Designing a minibinder against a Pseudooceanicola pacificus kinase

The chemical problem at this site was to cover a greasy surface with a charged border. The target, a nucleoside/nucleotide kinase family protein from Pseudooceanicola pacificus, presented aliphatic and aromatic side chains from a helix and several strands, flanked by loops carrying prolines, arginines and glutamates. All structures and binding effects described here were computed, and none was measured.

Target sequence: MPPAAPRLLIGLSGAPGSGKSTLAEWITRQLNRQEDQAVAVPMDGFHLDNILLEQRGLMSRKGAAETFDAQGFVHALNRLTREPTVLLPEFDRAADLSRAAAIEVAPRHRIAVVEGNYLSSSAPPWCDAHPLWALRIHLEVPRDTLRTRLIRRWRDHGLSAEDARARAEGNDMVNVDHMAATLTPPDILYRPE

Starting binder, 63 residues: MSEDEEWYLRRIILLQDLLEEFEDDDDDDDDDDDDFDDDDMKKLIIIVILVILLYFLARYLNR

This is the structural model for those sequences.
Amino acid sequence: MPPAAPRLLIGLSGAPGSGKSTLAEWITRQLNRQEDQAVAVPMDGFHLDNILLEQRGLMSRKGAAETFDAQGFVHALNRLTREPTVLLPEFDRAADLSRAAAIEVAPRHRIAVVEGNYLSSSAPPWCDAHPLWALRIHLEVPRDTLRTRLIRRWRDHGLSAEDARARAEGNDMVNVDHMAATLTPPDILYRPE
Amino acid sequence: MSEDEEWYLRRIILLQDLLEEFEDDDDDDDDDDDDFDDDDMKKLIIIVILVILLYFLARYLNR
């Protein structure tokens, strides 16, 4: 037996627009039906701040694998498996920034449901997290469905049809293709309808 | 009973509770409007809980 009560990490990966956050929240709610034993941990809190993205010329690529603090994320996953309390950043979409120490993972949370685009990536440093997962789930949505959802999301943000397509095709779908090309086989491949 | 054994038993009770609920819901024809089919989601969470139980058992047996 290990000397400390280990925390189980369940990884849920999927493309932008796949619904992975919704599924992760649902899984967490089911695990918590009787007691507060699970916590949802989004990867989005490890997004590089816009200050760094601007300095690196990466603002137009926001959401790509290189726009995250991947090493910091992998280190946080290691801490989650070993430490009784871990404080993690949370992305604030209204402010378009991460807030440090905004998610508390406490000793009662013996299960962490971690969701993010690149959890199954074969590229370093993302691949360094692979030994830490007790279970990896990948949410697979057809490419055309993702494109339609991502264009609609930009339209809902007020972009014209032309600008929404340019944003979705020029960035989001590039990220979708990169994720697919670097995907390692998950334990569970979940295909909604 | 140790704290770990009690935790494990509560997970078994959770699984039983979910299986009982899913059995009661089979007659409802609900929701073609979600991306997540209800049957598929039920299967997924049962598999997740089973993996959690197996993980704990494997760690216990390797003590």
């Amino acid at each position: 037996m290990p000397p400390a009560a280990p925390r189980l990490l369940i990884g849920l990966s999927g493309a932008p627009g796949s619904g992975k956050s919704t599924l992760a929240e649902w899984i967490t709610r089911q695990l918590n039906r009787q007691e507060d034993q699970a916590v949802a941990v989004p990867m989005d809190g490890f997004h590089l701040d816009n200050i760094l993205l601007e300095q690196r010329g990466l603002m137009s690529r926001k959401g790509a694998a290189e726009t995250f603090d991947a090493q910091g994320f992998v280190h946080a996953l290691n801490r989650l498996t070993r430490e009784p309390t871990v404080l993690l950043p949370e992305f604030d979409r209204a402010a378009d920034l991460s807030r440090a120490a905004a998610i508390e993972v406490a000793p009662r949370h013996r299960i962490a449901v971690v969701e993010g685009n690149y959890l199954s990536s074969s590229a370093p440093p993302w691949c360094d997290a692979h030994p830490l997962w007790a279970l990896r789930i990948h949410l697979e949505v057809p490419r055309d469905t993702l494109r339609t959802r991502l264009i609609r999301r930009w339209r809902d943000h007020g972009l014209s049809a032309e600008d929404a397509r340019a944003r979705a095709e020029g960035n989001d779908m590039v990220n979708v293709d990169h994720m697919a090309a670097t995907l390692t086989p998950p334990d569970i491949l979940y295909r909604p309808e | 009973m140790s704290e770990d054994e009690e935790w494990y038993l509560r997970r078994i009770i959770l699984l039983q509770d979910l299986l009982e609920e899913f059995e009661d819901d089979d007659d409802d024809d609900d929701d073609d409007d979600d991306d997540f089919d209800d049957d598929d989601m039920k299967k997924l969470i049962i598999i997740v809980i089973l993996v959690i139980l197996l993980y704990f058992l494997a760690r216990y047996l390797n003590r």

The binder began as two helices joined by an acidic loop. Its first helix formed salt bridges with the target's Arg33, Glu35 and Arg110, while its second lay across hydrophobic target residues, including Trp26, Leu31, Ile111 and Tyr190. Each round edited the incumbent, meaning the best design so far, and was judged against it.

Round 1 tried Arg11His/Met41Tyr. Arg11 had a salt bridge to the target's Glu35 and a hydrogen bond to its Gln37, and Met41 rested on its Trp26. The pair was predicted to be neutral and was not kept. His11 retained the hydrogen bond without the salt bridge, while Tyr41 added packing on the target's Leu23 and a backbone hydrogen bond with its Tyr190. Gain and loss may have cancelled.

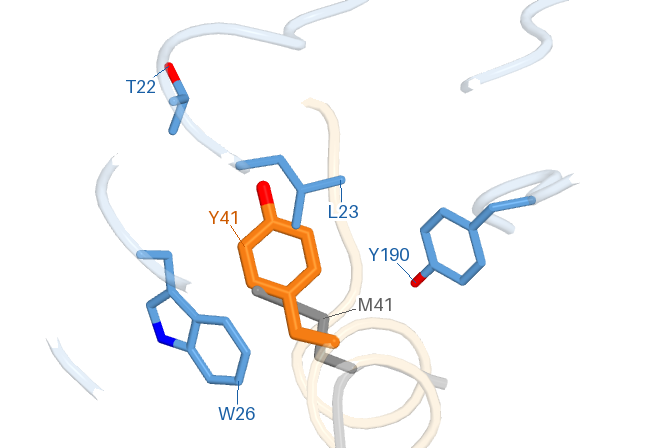
Met41Tyr beside the target's Leu23, Trp26 and Tyr190, with the old side chain gray, the new one orange and target residues blue. Throughout, dashed lines are the polar contacts of just the one model drawn; some don't hold up in repeat predictions, and the text doesn't count them.

Round 2 combined Asp4Gln/Asp40Glu. Asp4 paired with the target's Arg110, and Asp40 leaned on its Tyr190. Predicted affinity was essentially unchanged, so the starting design stayed. Glu40 still met the tyrosine, but Gln4 found no stable partner, and the binder's Trp7 lost its packing. That end of the first helix apparently contributed little in this pose.

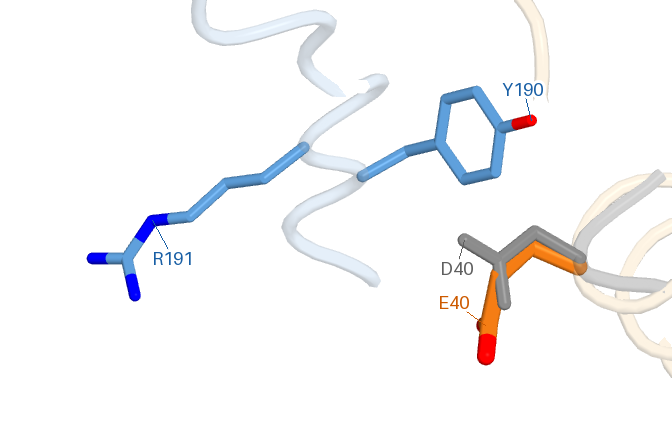
Asp40Glu near the target's Tyr190 and Arg191.

In round 3, Asp4Glu/Trp7Phe changed that same Arg110 partner along with the tryptophan lying against the target's Arg110 and Ile111. The predicted effect was neutral, and neither edit was retained. Glu4 preserved the salt bridge, and the smaller Phe7 reached only Arg110. Keeping an acid and an aromatic ring seemed sufficient here.

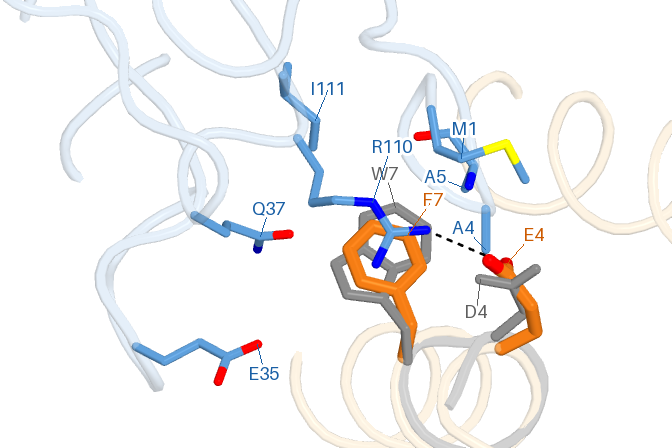
Trp7Phe and Asp4Glu with target residues including Ala4, Ala5, Arg110 and Ile111.

Round 4 introduced Arg10Glu/Ile45Trp. Arg10 formed a salt bridge with the target's Glu35, while Ile45 nestled among its Trp26, Ile27, Gln30 and Leu31. Predicted affinity decreased sharply, and the pair was dropped. The variant could not be placed reliably, so its contacts were unknown. An acid facing Glu35 could have been repelled, and an indole could have overfilled the isoleucine's niche.

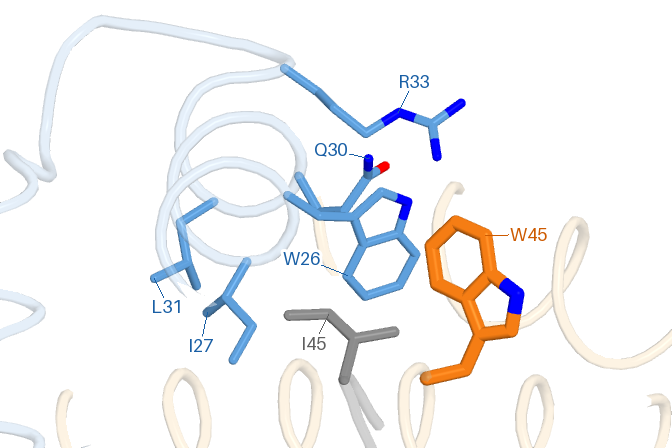
Ile45Trp among the target's Trp26, Ile27, Gln30 and Leu31.

Round 5 tested Leu14Ile/Val48Leu. Leu14 lay against the target's Leu31, Arg33 and Gln34, and Val48 grazed its Ile10, Leu135 and Ile137. The variant underperformed in silico and was set aside. Its binding pose was uncertain. Both edits conserved hydrophobicity, so the altered branching or extra bulk may have fitted poorly.

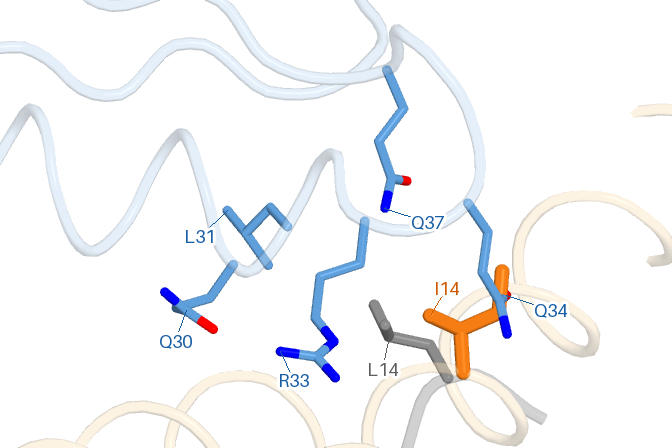
Leu14Ile near the target's Leu31, Arg33 and Gln34, with the two designs superimposed.

Round 6 brought Leu14Lys/Asp17Glu, replacing the same leucine and an aspartate that paired with the target's Arg33. The predicted effect was strongly positive, and this design became the incumbent. Lys14 only brushed the target's Gln34 and Glu35, and Glu17 its Gln34. Elsewhere, the binder's Asp4 exchanged its Arg110 salt bridge for packing on the target's Pro3, and the binder's Trp7 gained both Pro2 and Pro3. Such light contacts did not explain the size of the gain. Long polar side chains may have suited this polar edge and let the helix settle differently, though neither edit could be credited alone.

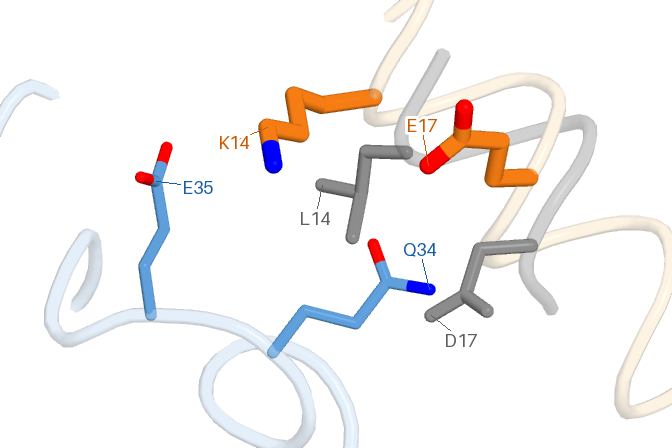
Leu14Lys and Asp17Glu near the target's Gln34 and Glu35, with the two designs superimposed.

Round 7 applied Asp40Leu/Phe56His to the new incumbent, in which Asp40 still rested on the target's Tyr190 and Phe56 skimmed its Arg110. The pair was predicted to be highly deleterious and was discarded. Leu40 also packed against Tyr190, and His56 lightly touched the target's Leu8. These small differences offered no clear cause, although position 40, near the start of the second helix, may have preferred a polar group.

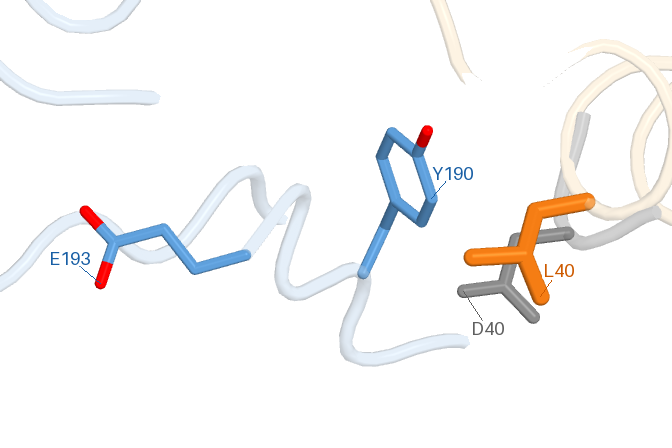
Asp40Leu beside the target's Tyr190 and Glu193.

In round 8, Phe22Gly/Phe36Tyr altered two rings, the first lying on the target's Gln30 and Arg33 and the second on its Pro192. The variant underperformed badly in silico and went no further. Tyr36 kept the proline contact, but Gly22 had no lasting partner, and the binder's Leu18 lost its hold on Arg33. Glycine was the likelier cause, since it removed a packing surface and tends to loosen helices.

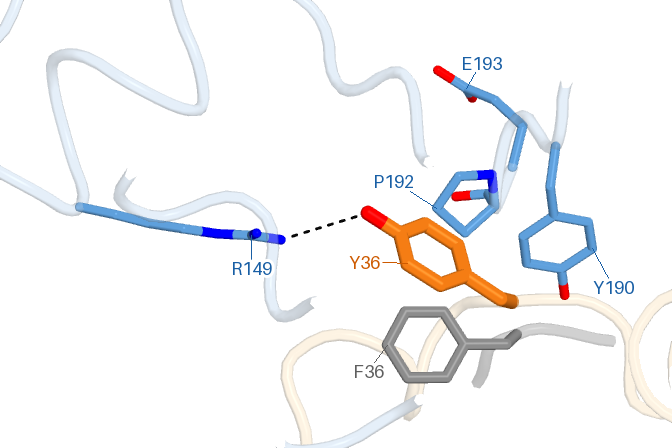
Phe36Tyr near the target's Tyr190, Pro192 and Glu193.

Round 9 paired Leu18Ser/Val48Leu. Leu18 covered the target's Leu31 and Arg33, while Val48 sat just within reach of its Ile10, Ile27, Leu31, Leu135 and Ile137. Predicted affinity fell steeply, leaving the incumbent in place. No dependable pose emerged. Serine would have stripped away hydrophobic cover, and a second setback involving Leu48 hinted that the space around the valine could not simply be filled.

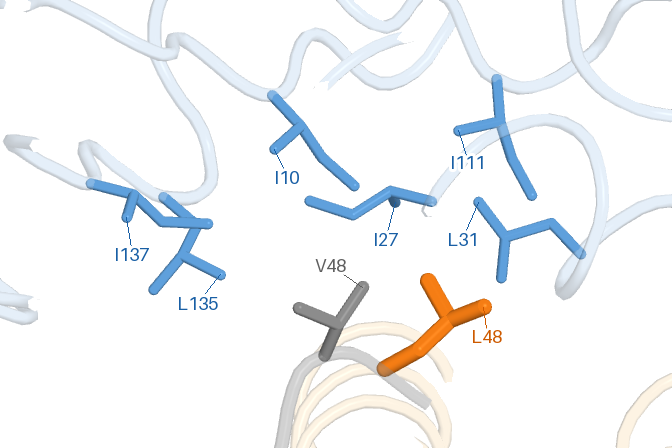
Val48Leu among the target's Ile10, Ile27, Leu31, Leu135 and Ile137, with the two designs superimposed.

Round 10 made the substitutions Glu21Asp/Ile52Leu. Glu21 formed a salt bridge with the target's Arg33 and a hydrogen bond with its Gln34, and Ile52 fitted against its Leu8, Ile10, Leu31 and Ile111. The predicted effect was strongly negative, and the pair was rejected. The complex was too uncertain to interpret, but aspartate may have been too short, or leucine the wrong shape.

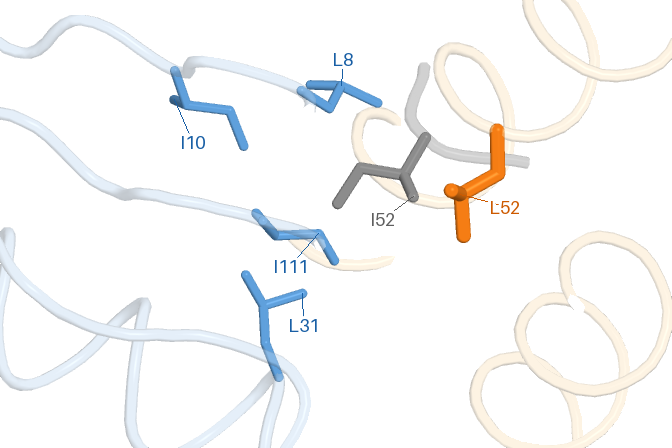
Ile52Leu among the target's Leu8, Ile10, Leu31 and Ile111, with the two designs superimposed.

Round 11 examined Asp34Ala/Ile47Glu. Asp34, in the binder's loop, grazed the target's Trp26, and Ile47 packed against its Ile188. The edits were predicted to be neutral and were not carried forward. Ala34 made no persistent contact, while Glu47 still lay on Ile188. Position 47 was probably exposed enough for glutamate to pack with its methylenes and keep its charge in water.

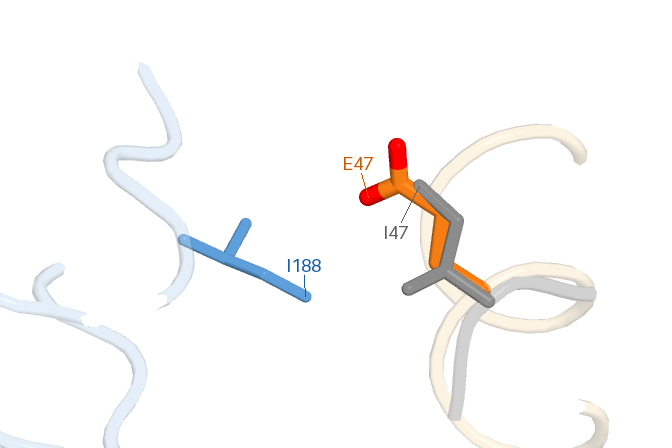
Ile47Glu beside the target's Ile188.

Round 12 used Ile45Gln/Ile52Val, changing the isoleucines that met the target's Trp26 and Ile111 respectively and shared its Leu31. This pair was predicted to be severely deleterious and was not adopted. Its placement on the target was unresolved. A polar amide at one hydrophobic contact and a missing carbon at the other could each have weakened the second helix's seating.

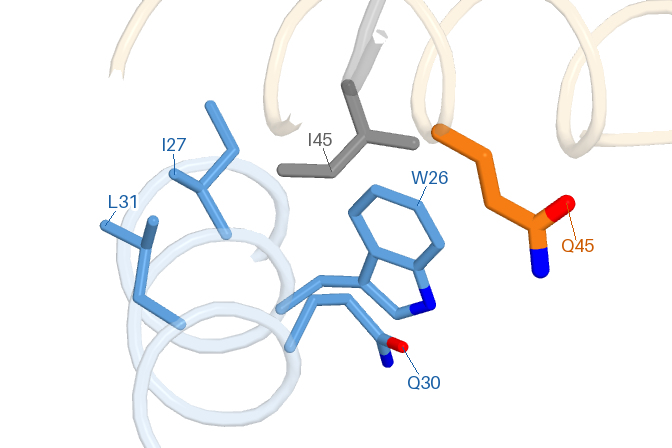
Ile45Gln among the target's Trp26, Ile27, Gln30 and Leu31.

Round 13 tried Glu17Asp/Ile52Ser. Glu17 only brushed the target's Gln34, whereas Ile52 occupied the patch around its Ile111. Predicted affinity decreased greatly, and the incumbent stood. Again there was no trustworthy pose. A small hydroxyl side chain would have left that patch poorly covered, although the return to Asp17 might also have contributed.

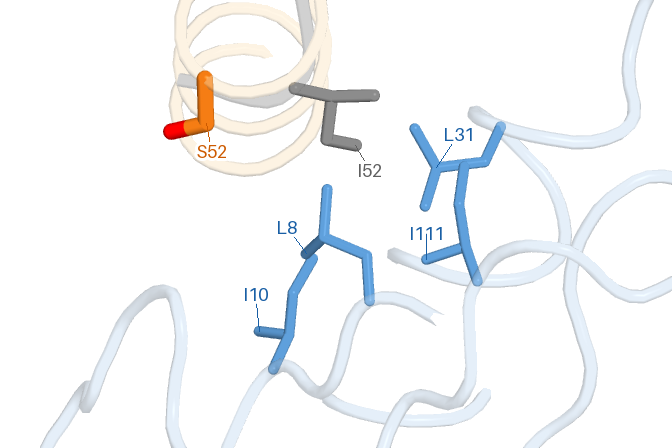
Ile52Ser among the target's Leu8, Ile10, Leu31 and Ile111, with the two designs superimposed.

Round 14 introduced Leu15Asn/Asp40Ser. Leu15 made glancing contact with the target's Gln37, and Asp40 lay against its Tyr190. The variant outperformed the incumbent in silico and replaced it. Asn15 now hydrogen-bonded to Gln37, and Ser40 to Tyr190 while still packing on it. The binder's Tyr55 and Phe56 also settled onto the target's Arg110, although its Ile52 lost the target's Leu8 and Ile10. Matching polar partners with neutral hydrogen-bonding groups plausibly helped, but the two contributions could not be separated.

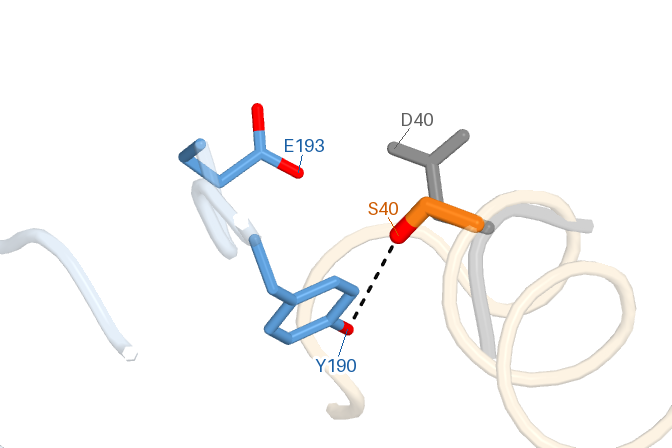
Asp40Ser beside the target's Tyr190 and Glu193.

Round 15 applied Trp7Phe/Asp33Tyr to this design. Trp7 spanned the target's Pro2, Pro3 and Arg110, while the binder's Asp33 had no regular partner. The predicted effect was negative, so the edits were dropped. Tyr33 reached the target's Trp26, but Phe7 lost both prolines, and the binder's Tyr55 and Phe56 left Arg110. Phenylalanine had been tolerated in round 3, before the proline contacts existed, which suggested that the larger ring had since become useful.

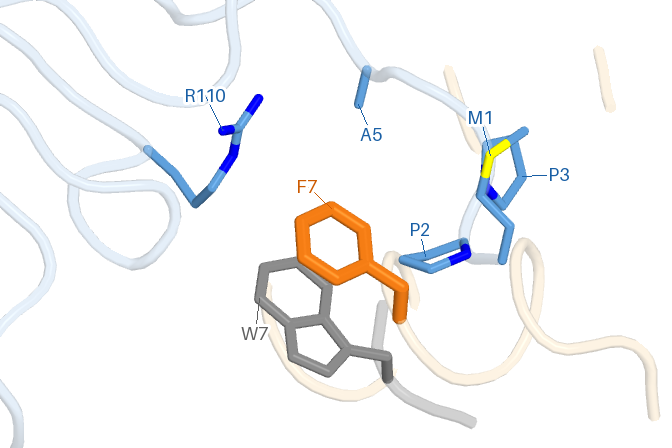
Trp7Phe near the target's Pro2, Pro3 and Arg110.

Round 16 tested Glu17Asp/Tyr55Leu. Glu17 still grazed the target's Gln34, while Tyr55 packed on its Leu8 and Arg110 and hydrogen-bonded to its Pro6 backbone. Predicted affinity decreased, and the variant was not kept. Asp17 touched Gln34 as lightly as before, and Leu55 retained only Leu8. The binder's Arg59 picked up a Pro6 backbone hydrogen bond, but this apparently did not compensate for losing the tyrosine's ring and hydroxyl or shortening residue 17.

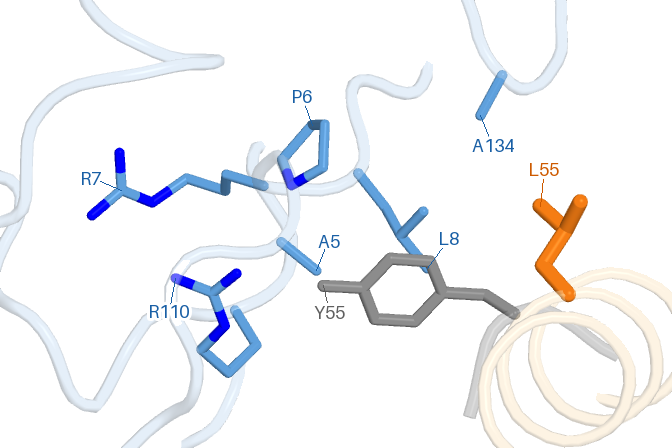
Tyr55Leu near the target's Pro6, Leu8 and Arg110.

Round 17 combined Glu21Leu/Met41Leu. Glu21 engaged the target's Arg33 and Gln34, and Met41 rested on its Trp26. The pair was predicted to be deleterious, and the incumbent remained. Leu41 preserved the tryptophan contact, but Leu21 merely skimmed the glutamate's former partners, and the binder's Tyr55 and Phe56 again lost the target's Arg110. The missing salt bridge and hydrogen bond offered the simplest explanation.

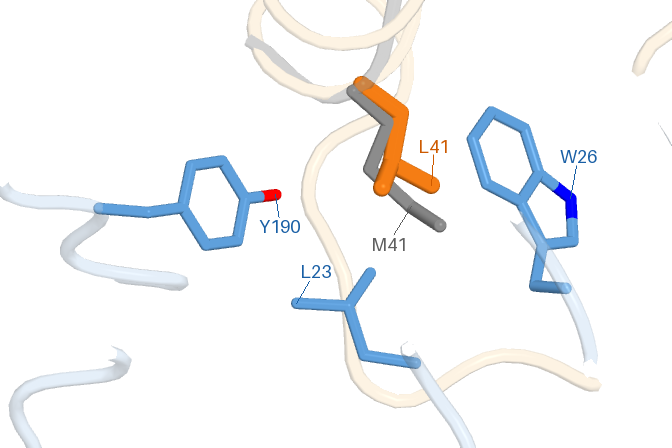
Met41Leu beside the target's Leu23, Trp26 and Tyr190.

The best design overall was therefore the one from round 14, carrying Leu14Lys/Leu15Asn/Asp17Glu/Asp40Ser. It far outperformed the starting binder in silico, and its interface was modelled with confidence.

Final binder: MSEDEEWYLRRIIKNQELLEEFEDDDDDDDDDDDDFDDDSMKKLIIIVILVILLYFLARYLNR

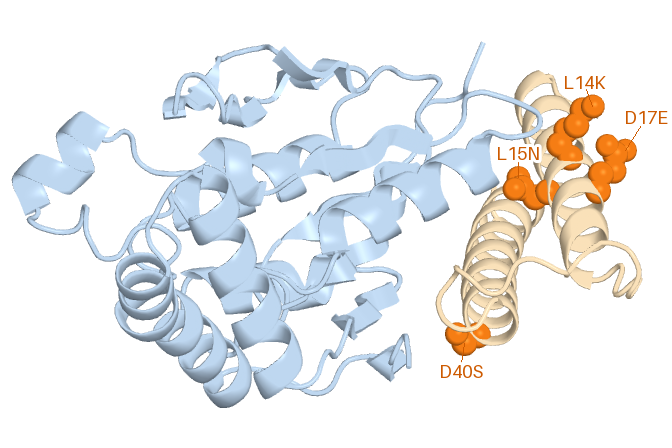
The final complex, with the target pale blue, the binder pale orange and side chains that differ from the start shown as orange spheres.

Because edits always came in pairs, the preferences at single positions remained inferences. The predictions favored a closely fitted aliphatic face on the binder's second helix, with Ile45, Val48 and Ile52 around the target's Leu31. Leu44 and Val51 extended that face over the target's strands but were never varied. Aromatic binder residues suited the margins: Trp7 on the target's Pro2 and Pro3, Phe22 with neighboring Leu18 against its Arg33, and Tyr55 and Phe56 against its Arg110.

Along the polar border, the predictions favored a full-length glutamate at binder position 21 for the target's Arg33 and Gln34, long charged side chains at positions 14 and 17, and neutral hydrogen-bonding groups at 15 and 40 for the target's Gln37 and Tyr190. They argued against resizing or reshaping binder residues 45, 48 and 52, making 18, 45 or 52 polar, putting glycine at 22 or leucine at 21 or 40, and placing an acid opposite the target's Glu35.